User: Which surface of acylphosphatase does this nanobody cover?

Target: MKKRLEAKVYGRVQVVMFRDFTQRNARKLGLTGFARNETDGTVWVVAEGEEEKLKLLLAKLNRGPMFARVEEVEIEWKEPSGKFRDFAIEYAN

Starting nanobody: QVQLQESGGGLVQPGGSLRLSCAASGFTLSSFSMYWVRQAPEKGLEWVSTILSKSGKTYYADSVKGRFTVSRDNAKNTLYLQMNSLKPEDAAQYYCAKYKFRDEPNAYDYRGQGTQVTVSS

Structure prediction before any mutation:
Amino acid sequence: MKKRLEAKVYGRVQVVMFRDFTQRNARKLGLTGFARNETDGTVWVVAEGEEEKLKLLLAKLNRGPMFARVEEVEIEWKEPSGKFRDFAIEYAN
Amino acid sequence: QVQLQESGGGLVQPGGSLRLSCAASGFTLSSFSMYWVRQAPEKGLEWVSTILSKSGKTYYADSVKGRFTVSRDNAKNTLYLQMNSLKPEDAAQYYCAKYKFRDEPNAYDYRGQGTQVTVSS
């Protein structure tokens, strides 16, 4: 069953290759969407795909890459938009 | 109705202190991560501080770290910002807010009038 996971990742997460870690894991799981650094020091993640795969991605986000310290991950489950073709790193201002 | 009412602003000299309050009604404040944001004249919104819903852990913009402290009183459903060692660059309209899960970067759901902080030399 396809779903949309939206996640806001708090902690020491912006200088530790977190977005790259997220992209690599999402791609391996067949998920689409993006990861973006936010000005409040968090990482914003939108992922769409099979619910079971999204749950695996969420487990990865809670752990984070080497040198990250994930304090909290706040999430929402939504209906998928279907508009993503890959998993991107956004550098939006 | 969800409402946020900021208060406690005023005129202060550089180096002075103020405590801002944000009274919430229509929702339980501790159920959401809460934010202080500010807007100076002719500038966009600037994130100042966050307090997390679950852990209560706090985060601060580099420009205010060590000088500002965010806290909440769940019994009064009120968020606070203690501002010490105020600088002219802290002068702004201050708002408390919830974060909205949206596609836009840094989307904050603020609904009050805000409270003005003025720092005069």
């Amino acid at each position: 069953m396809k779903k949309r996971l939206e996640a806001k990742v708090y902690g020491r997460v912006q200088v530790v290759m977190f977005r790259d870690f997220t992209q690599r894991n999402a791609r391996k799981l067949g998920l689409t969407g993006f990861a973006r650094n936010e000005t409040d020091g968090t990482v914003w993640v939108v992922a769409e795909g099979e619910e079971e795969k999204l749950k695996l991605l969420l487990a990865k986000l809670n752990r984070g890459p080497m040198f990250a310290r994930v304090e909290e991950v706040e999430i929402e489950w939504k209906e998928p938009s279907g508009k993503f073709r890959d998993f991107a790193i956004e550098y939006a201002n | 109705q969800v409402q946020l009412q900021e208060s406690g602003g005023g005129l202060v000299q550089p180096g002075g202190s103020l405590r801002l309050s944000c009274a919430a009604s229509g929702f339980t404040l501790s159920s959401f991560s809460m934010y202080w944001v500010r807007q100076a004249p002719e500038k966009g919104l600037e994130w100042v501080s966050t307090i997390l819903s679950k852990s209560g852990k706090t985060y601060y913009a580099d420009s205010v770290k060590g000088r500002f402290t965010v806290s909440r009183d769940n019994a009064k459903n009120t968020l606070y910002l203690q501002m010490n060692s105020l600088k002219p660059e802290d002068a702004a309209q201050y708002y408390c807010a919830k974060y909205k899960f949206r596609d836009e970067p840094n989307a904050y759901d603020y609904r009050g009038q805000g409270t003005q902080v003025t720092v005069s030399s």

Model: It covers a face made mostly of strands, where the target's Tyr10 and Trp44 lie among charged residues such as Lys8, Glu38 and Glu72, beside a loop bearing Thr39 and Asp40. Numbering is sequential along each chain. The structures are models, and all binding effects are estimates that no experiment has tested.

User: What does the binder replacement Ser33 to Ala do?

Model: Ser33, in CDR1, hydrogen-bonds to target Glu74. The design outperforms the start in silico and becomes the template, the base for further replacements. Ala33 bonds to Glu74 through its backbone and rests against target Tyr10, whose ring probably suits a methyl group.

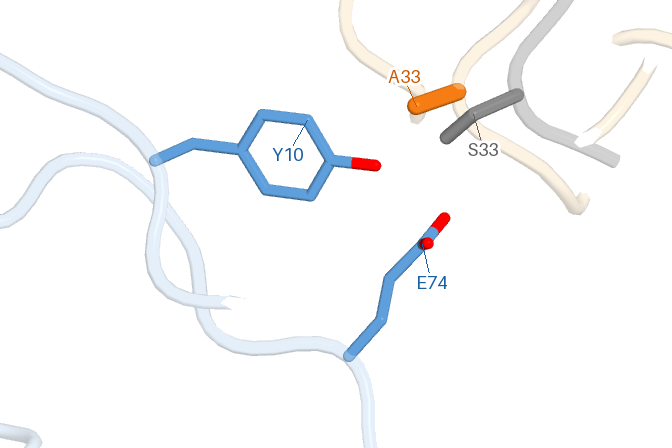
Ser33 to Ala near target Tyr10 and Glu74, with the old side chain gray, the new one orange and target residues blue. In every panel, a dashed line is a polar contact in that particular model; the discussion ignores those that don't recur across predictions.

User: And Phe101 to Val?

Model: This CDR3 ring lies against target Glu6, Trp44, Glu74, Ile75 and Glu76, while its backbone bonds to Lys78. The predicted loss is large. No reliable pose emerges, but valine is plausibly too small to span that patch.

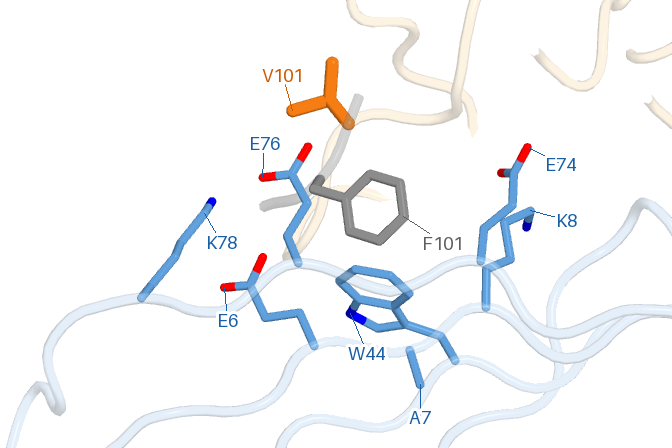
Phe101 to Val, overlaid on the template's pose, near target Glu6, Trp44 and Glu76.

User: What about Tyr99 to Thr?

Model: Tyr99, also in CDR3, contacts target Lys8 and Trp44 and hydrogen-bonds to Glu38. The design ranks far lower. Its placement is uncertain, though threonine's hydroxyl presumably cannot reach as far as tyrosine's.

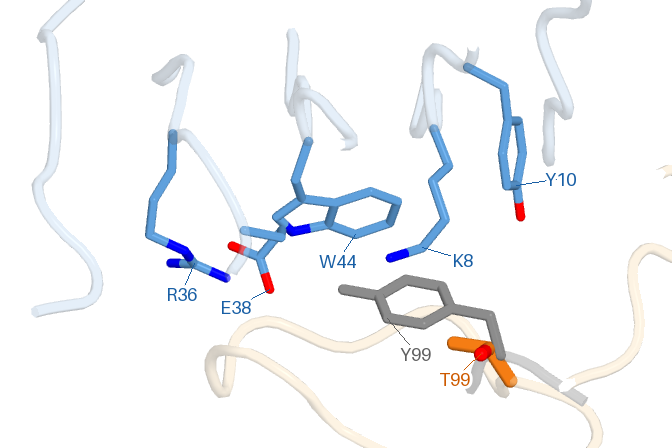
Tyr99 to Thr near target Lys8, Glu38 and Trp44.

User: And Tyr99 to Gly?

Model: The same ring contacts and hydrogen bond are involved. This is a much poorer predicted binder, with no dependable pose. Glycine has no side chain to stand in for the ring and may also loosen the loop.

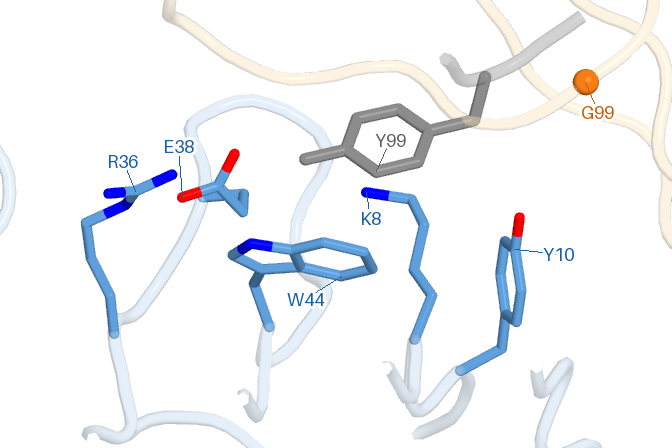
Tyr99 to Gly near target Lys8, Glu38 and Trp44.

User: How does Tyr108 to Asn fare?

Model: Tyr108, in CDR3, only grazes target Asp40. The design underperforms heavily in silico and cannot be placed reliably. So faint a contact does not explain this; the ring may support the loop's shape.

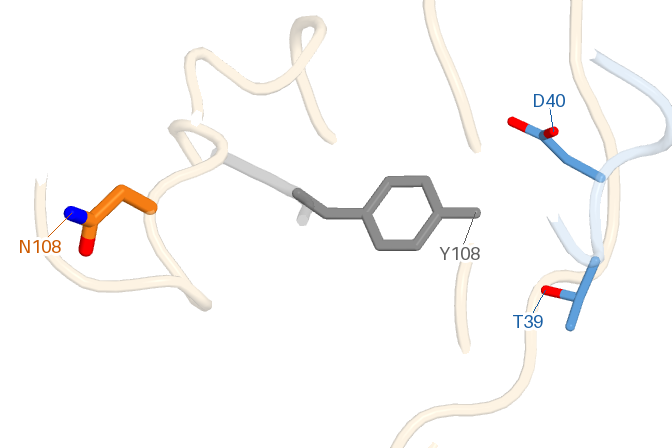
Tyr108 to Asn, overlaid on the template's pose, near target Thr39 and Asp40.

User: What happens with Thr50 to Tyr?

Model: Thr50, in CDR2, hardly reaches target Tyr10. The replacement brings a predicted gain and joins Ala33 in the template. Tyr50 lies against target Tyr10 and Asp40 and hydrogen-bonds to the Asp40 backbone. It seems to fill spare room, although binder Tyr35 gives up its packing against Tyr10.

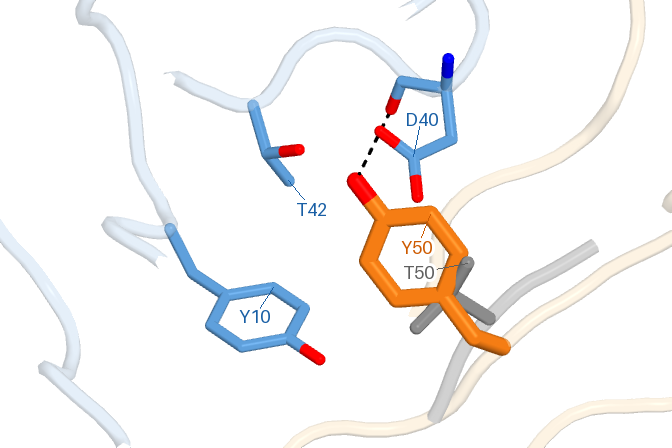
Thr50 to Tyr near target Tyr10, Asp40 and Thr42.

User: And Lys57 to Arg?

Model: Lys57, in CDR2, leans on target Glu71 and forms a salt bridge with it. The design ranks about level, so the template keeps lysine. Arginine makes the same contacts, suggesting that either positive side chain serves.

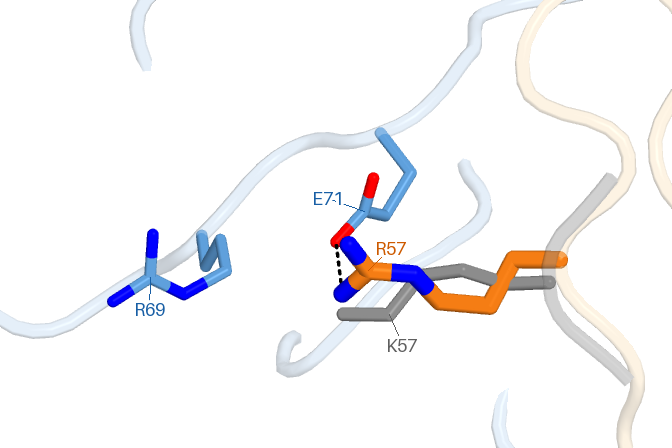
Lys57 to Arg near target Arg69 and Glu71.

User: What about Phe101 to Leu?

Model: In this template the ring covers target Glu6, Ala7, Trp44 and Glu74 through Glu76. Leucine ranks lower. It keeps the backbone bond to target Lys78 but packs only against Lys8 and Ile75, and binder Tyr99 loses target Trp44. Hydrophobicity alone apparently cannot replace a broad, flat ring.

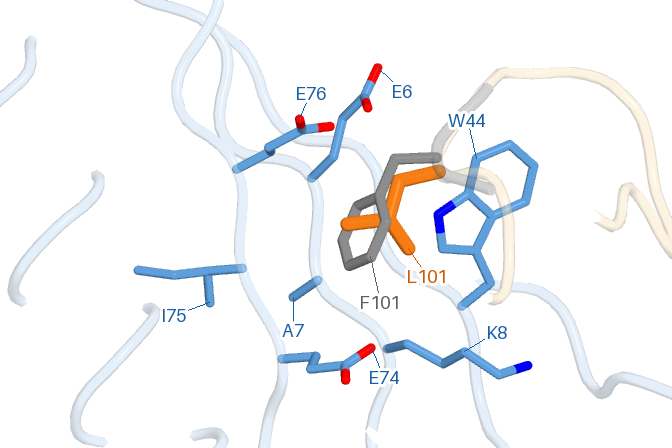
Phe101 to Leu near target Lys8, Trp44 and Ile75.

User: How about Arg102 to Ser?

Model: Arg102, in CDR3, brushes target Glu6, Trp44 and Lys78. The design is a better predicted binder, and Ser102 enters the template. Serine itself touches little, but binder Tyr99 now packs against target Glu38 and binder Asn106 engages target Thr39 more fully, while binder Asp103 loses a backbone bond to target Arg36. A small residue may let the loop settle.

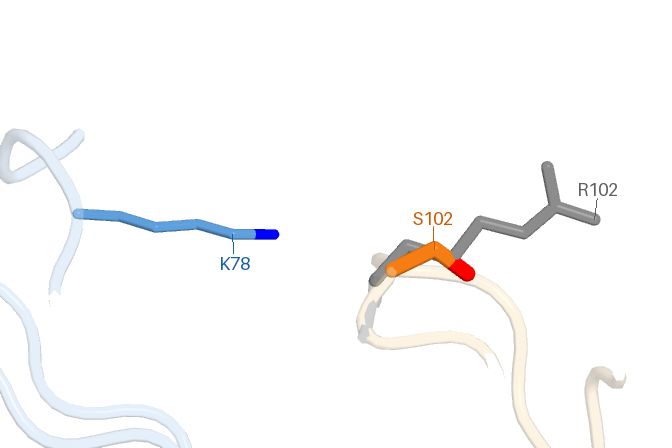
Arg102 to Ser near target Lys78.

User: And Ser55 to Asn?

Model: Ser55, in CDR2, skims target Glu71 and Glu72. Predicted binding is essentially unchanged, and serine stays. Asn55 adds a hydrogen bond to Glu71, perhaps worth no more than the bonds to water it replaces.

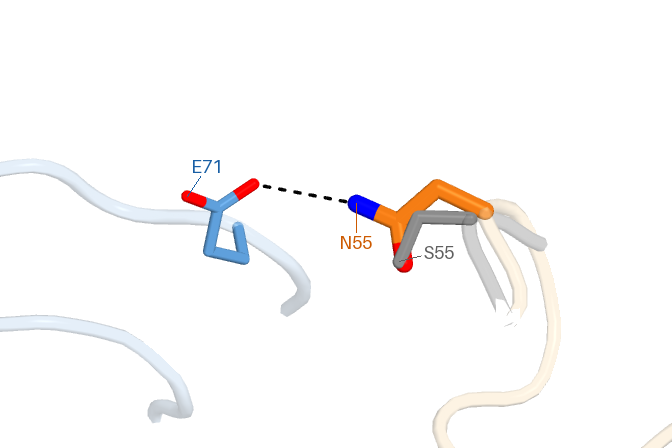
Ser55 to Asn near target Glu71.

User: What does Tyr99 to Arg do?

Model: Tyr99 now sits against target Lys8, Trp44 and Glu38, hydrogen-bonding to the last. The result is a predicted loss. Arginine keeps the Lys8 and Trp44 contacts and forms a salt bridge with Glu38, but its charge lies near target Lys8 and Arg36, and repulsion may outweigh that bridge.

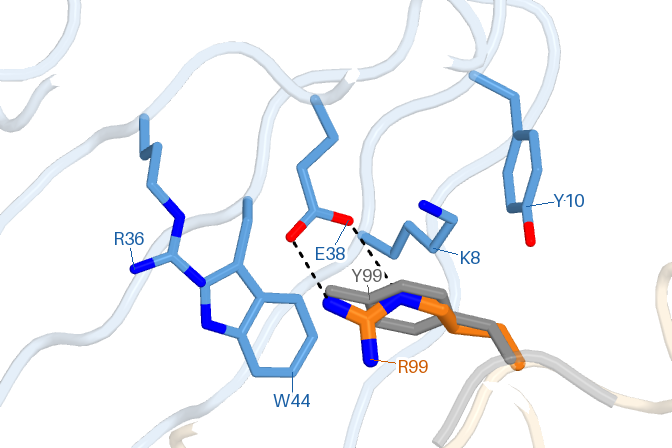
Tyr99 to Arg near target Lys8, Arg36 and Glu38.

User: And Ser102 to Leu?

Model: Ser102 makes only glancing contact with target Glu6 and Trp44. This design ranks far lower. Leucine also touches little, but binder Tyr99 loses its hold on target Glu38, and binder Asn106 its bond to the target Thr39 backbone. The nonpolar bulk probably disturbs its neighbors.

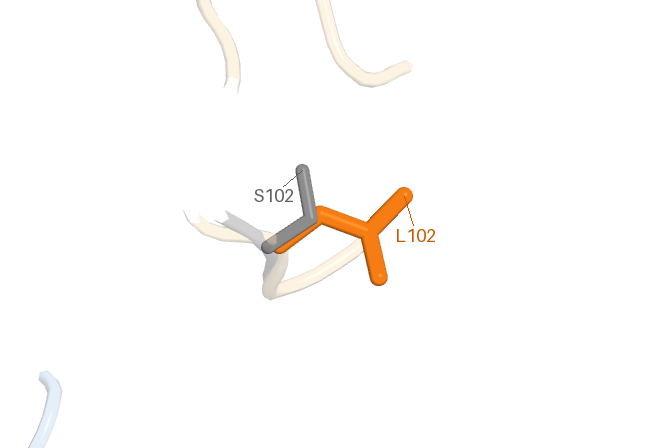
Ser102 to Leu, with no target residue close enough to draw.

User: What about Ser102 to Lys?

Model: Starting from those same light contacts, the design underperforms in silico. Lysine just grazes target Trp44. Binder Asp103 gains links to target Arg36 and Lys83, yet binder Tyr99 no longer packs against target Glu38. That packing is also absent with arginine and leucine, suggesting that larger residues here interfere with it.

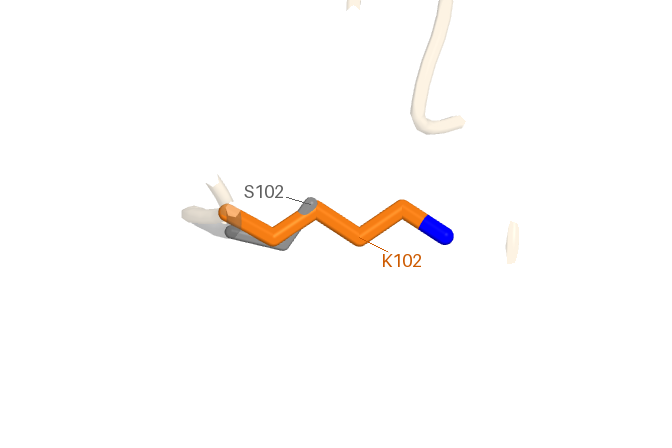
Ser102 to Lys, with no target residue close enough to draw.

User: How does Phe101 to Val fare on the current template?

Model: The ring still spans target Glu6, Trp44 and Glu74 through Glu76. Again there is a large predicted loss. Valine retains only Glu6 and Trp44 and lacks the backbone bond to target Lys78, supporting the idea that it is too short.

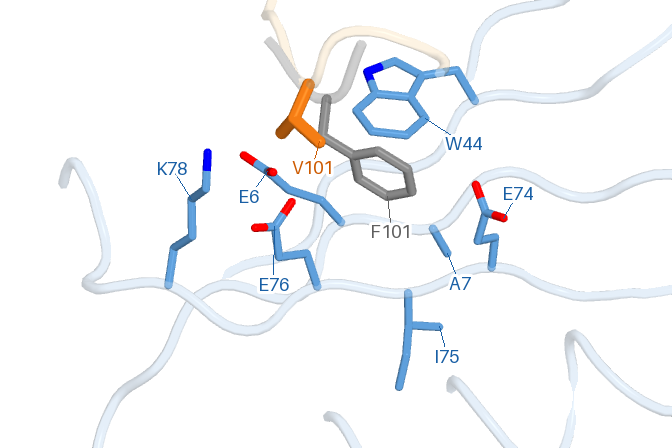
Phe101 to Val near target Glu6, Trp44, Ile75 and Lys78.

User: And Tyr35 to Ala?

Model: Tyr35, in CDR1, hydrogen-bonds to target Tyr10 and Asp40 and rests on the latter. Alanine makes a poorer predicted binder. It has no stable target contact, and binder Tyr50 loses its bond to the Asp40 backbone. A new bond from binder Tyr108 to Asp40 apparently does not compensate.

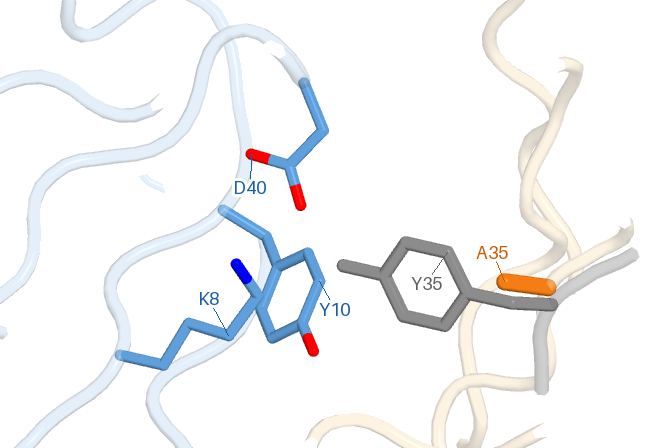
Tyr35 to Ala near target Lys8, Tyr10 and Asp40.

User: What happens with Asn106 to Lys?

Model: Asn106, in CDR3, hydrogen-bonds to both the side chain and backbone of target Thr39, and through its own backbone to target Glu38. The design ranks lower. Lysine scarcely meets either, while binder Tyr99 loses Glu38 and binder Pro105 loses target Arg36. The short amide likely anchors the loop in a way a long, flexible amine cannot.

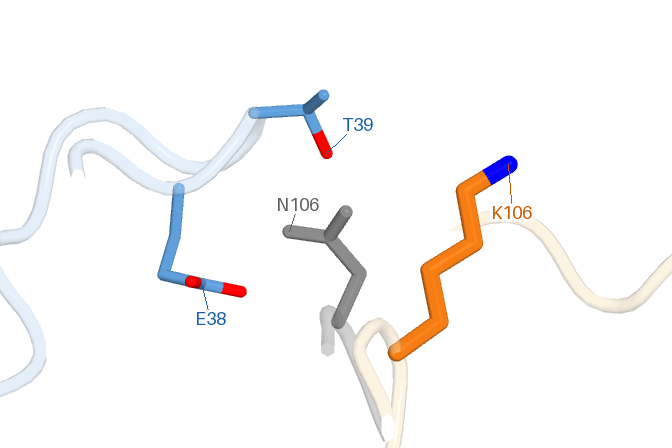
Asn106 to Lys near target Glu38 and Thr39.

User: And Tyr99 to Pro?

Model: The tyrosine touches target Lys8, Glu38 and Trp44. Proline underperforms in silico. It keeps only Lys8, and binder Tyr35 loses its bond to target Tyr10. The missing aromatic ring and hydroxyl are the likely cause.

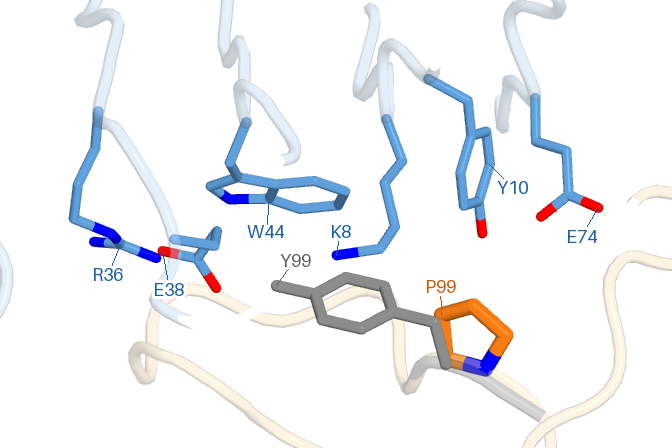
Tyr99 to Pro near target Lys8, Tyr10, Glu38 and Trp44.

User: Which design ranks highest overall?

Model: The one combining Ser33 to Ala, Thr50 to Tyr and Arg102 to Ser. It is a far better predicted binder than the start, with a confidently modeled interface.

Its sequence: QVQLQESGGGLVQPGGSLRLSCAASGFTLSSFAMYWVRQAPEKGLEWVSYILSKSGKTYYADSVKGRFTVSRDNAKNTLYLQMNSLKPEDAAQYYCAKYKFSDEPNAYDYRGQGTQVTVSS

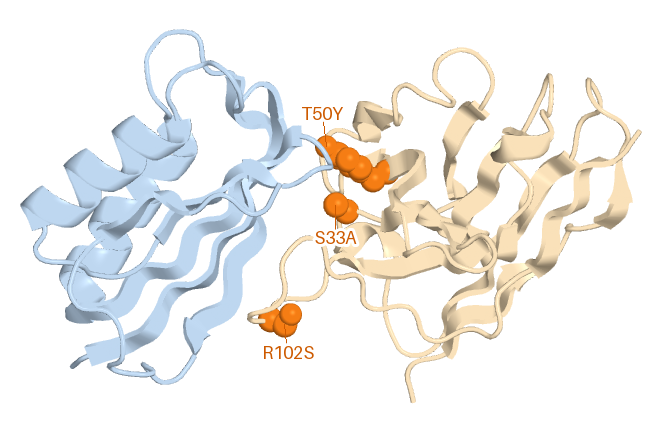
The final complex, with the target pale blue, the binder pale orange and side chains that differ from the start as orange spheres.

User: What does this target want from a binder?

Model: The predictions favor aromatic rings across the strands: binder Phe101 over target Trp44 and its neighbors, binder Tyr99 reaching target Glu38, and binder Tyr35 and Tyr50 bridging target Tyr10 and Asp40. Around these, they favor a small nonpolar Ala33, a small polar Ser102 and the amide of Asn106 against target Thr39. They also favor keeping binder Tyr108, despite its minimal contact.

Lysine and arginine serve about equally at binder position 57, as do serine and asparagine at 55. The models argue against trading the rings for smaller side chains, putting positive charge at 99 or 106, or adding bulk at 102.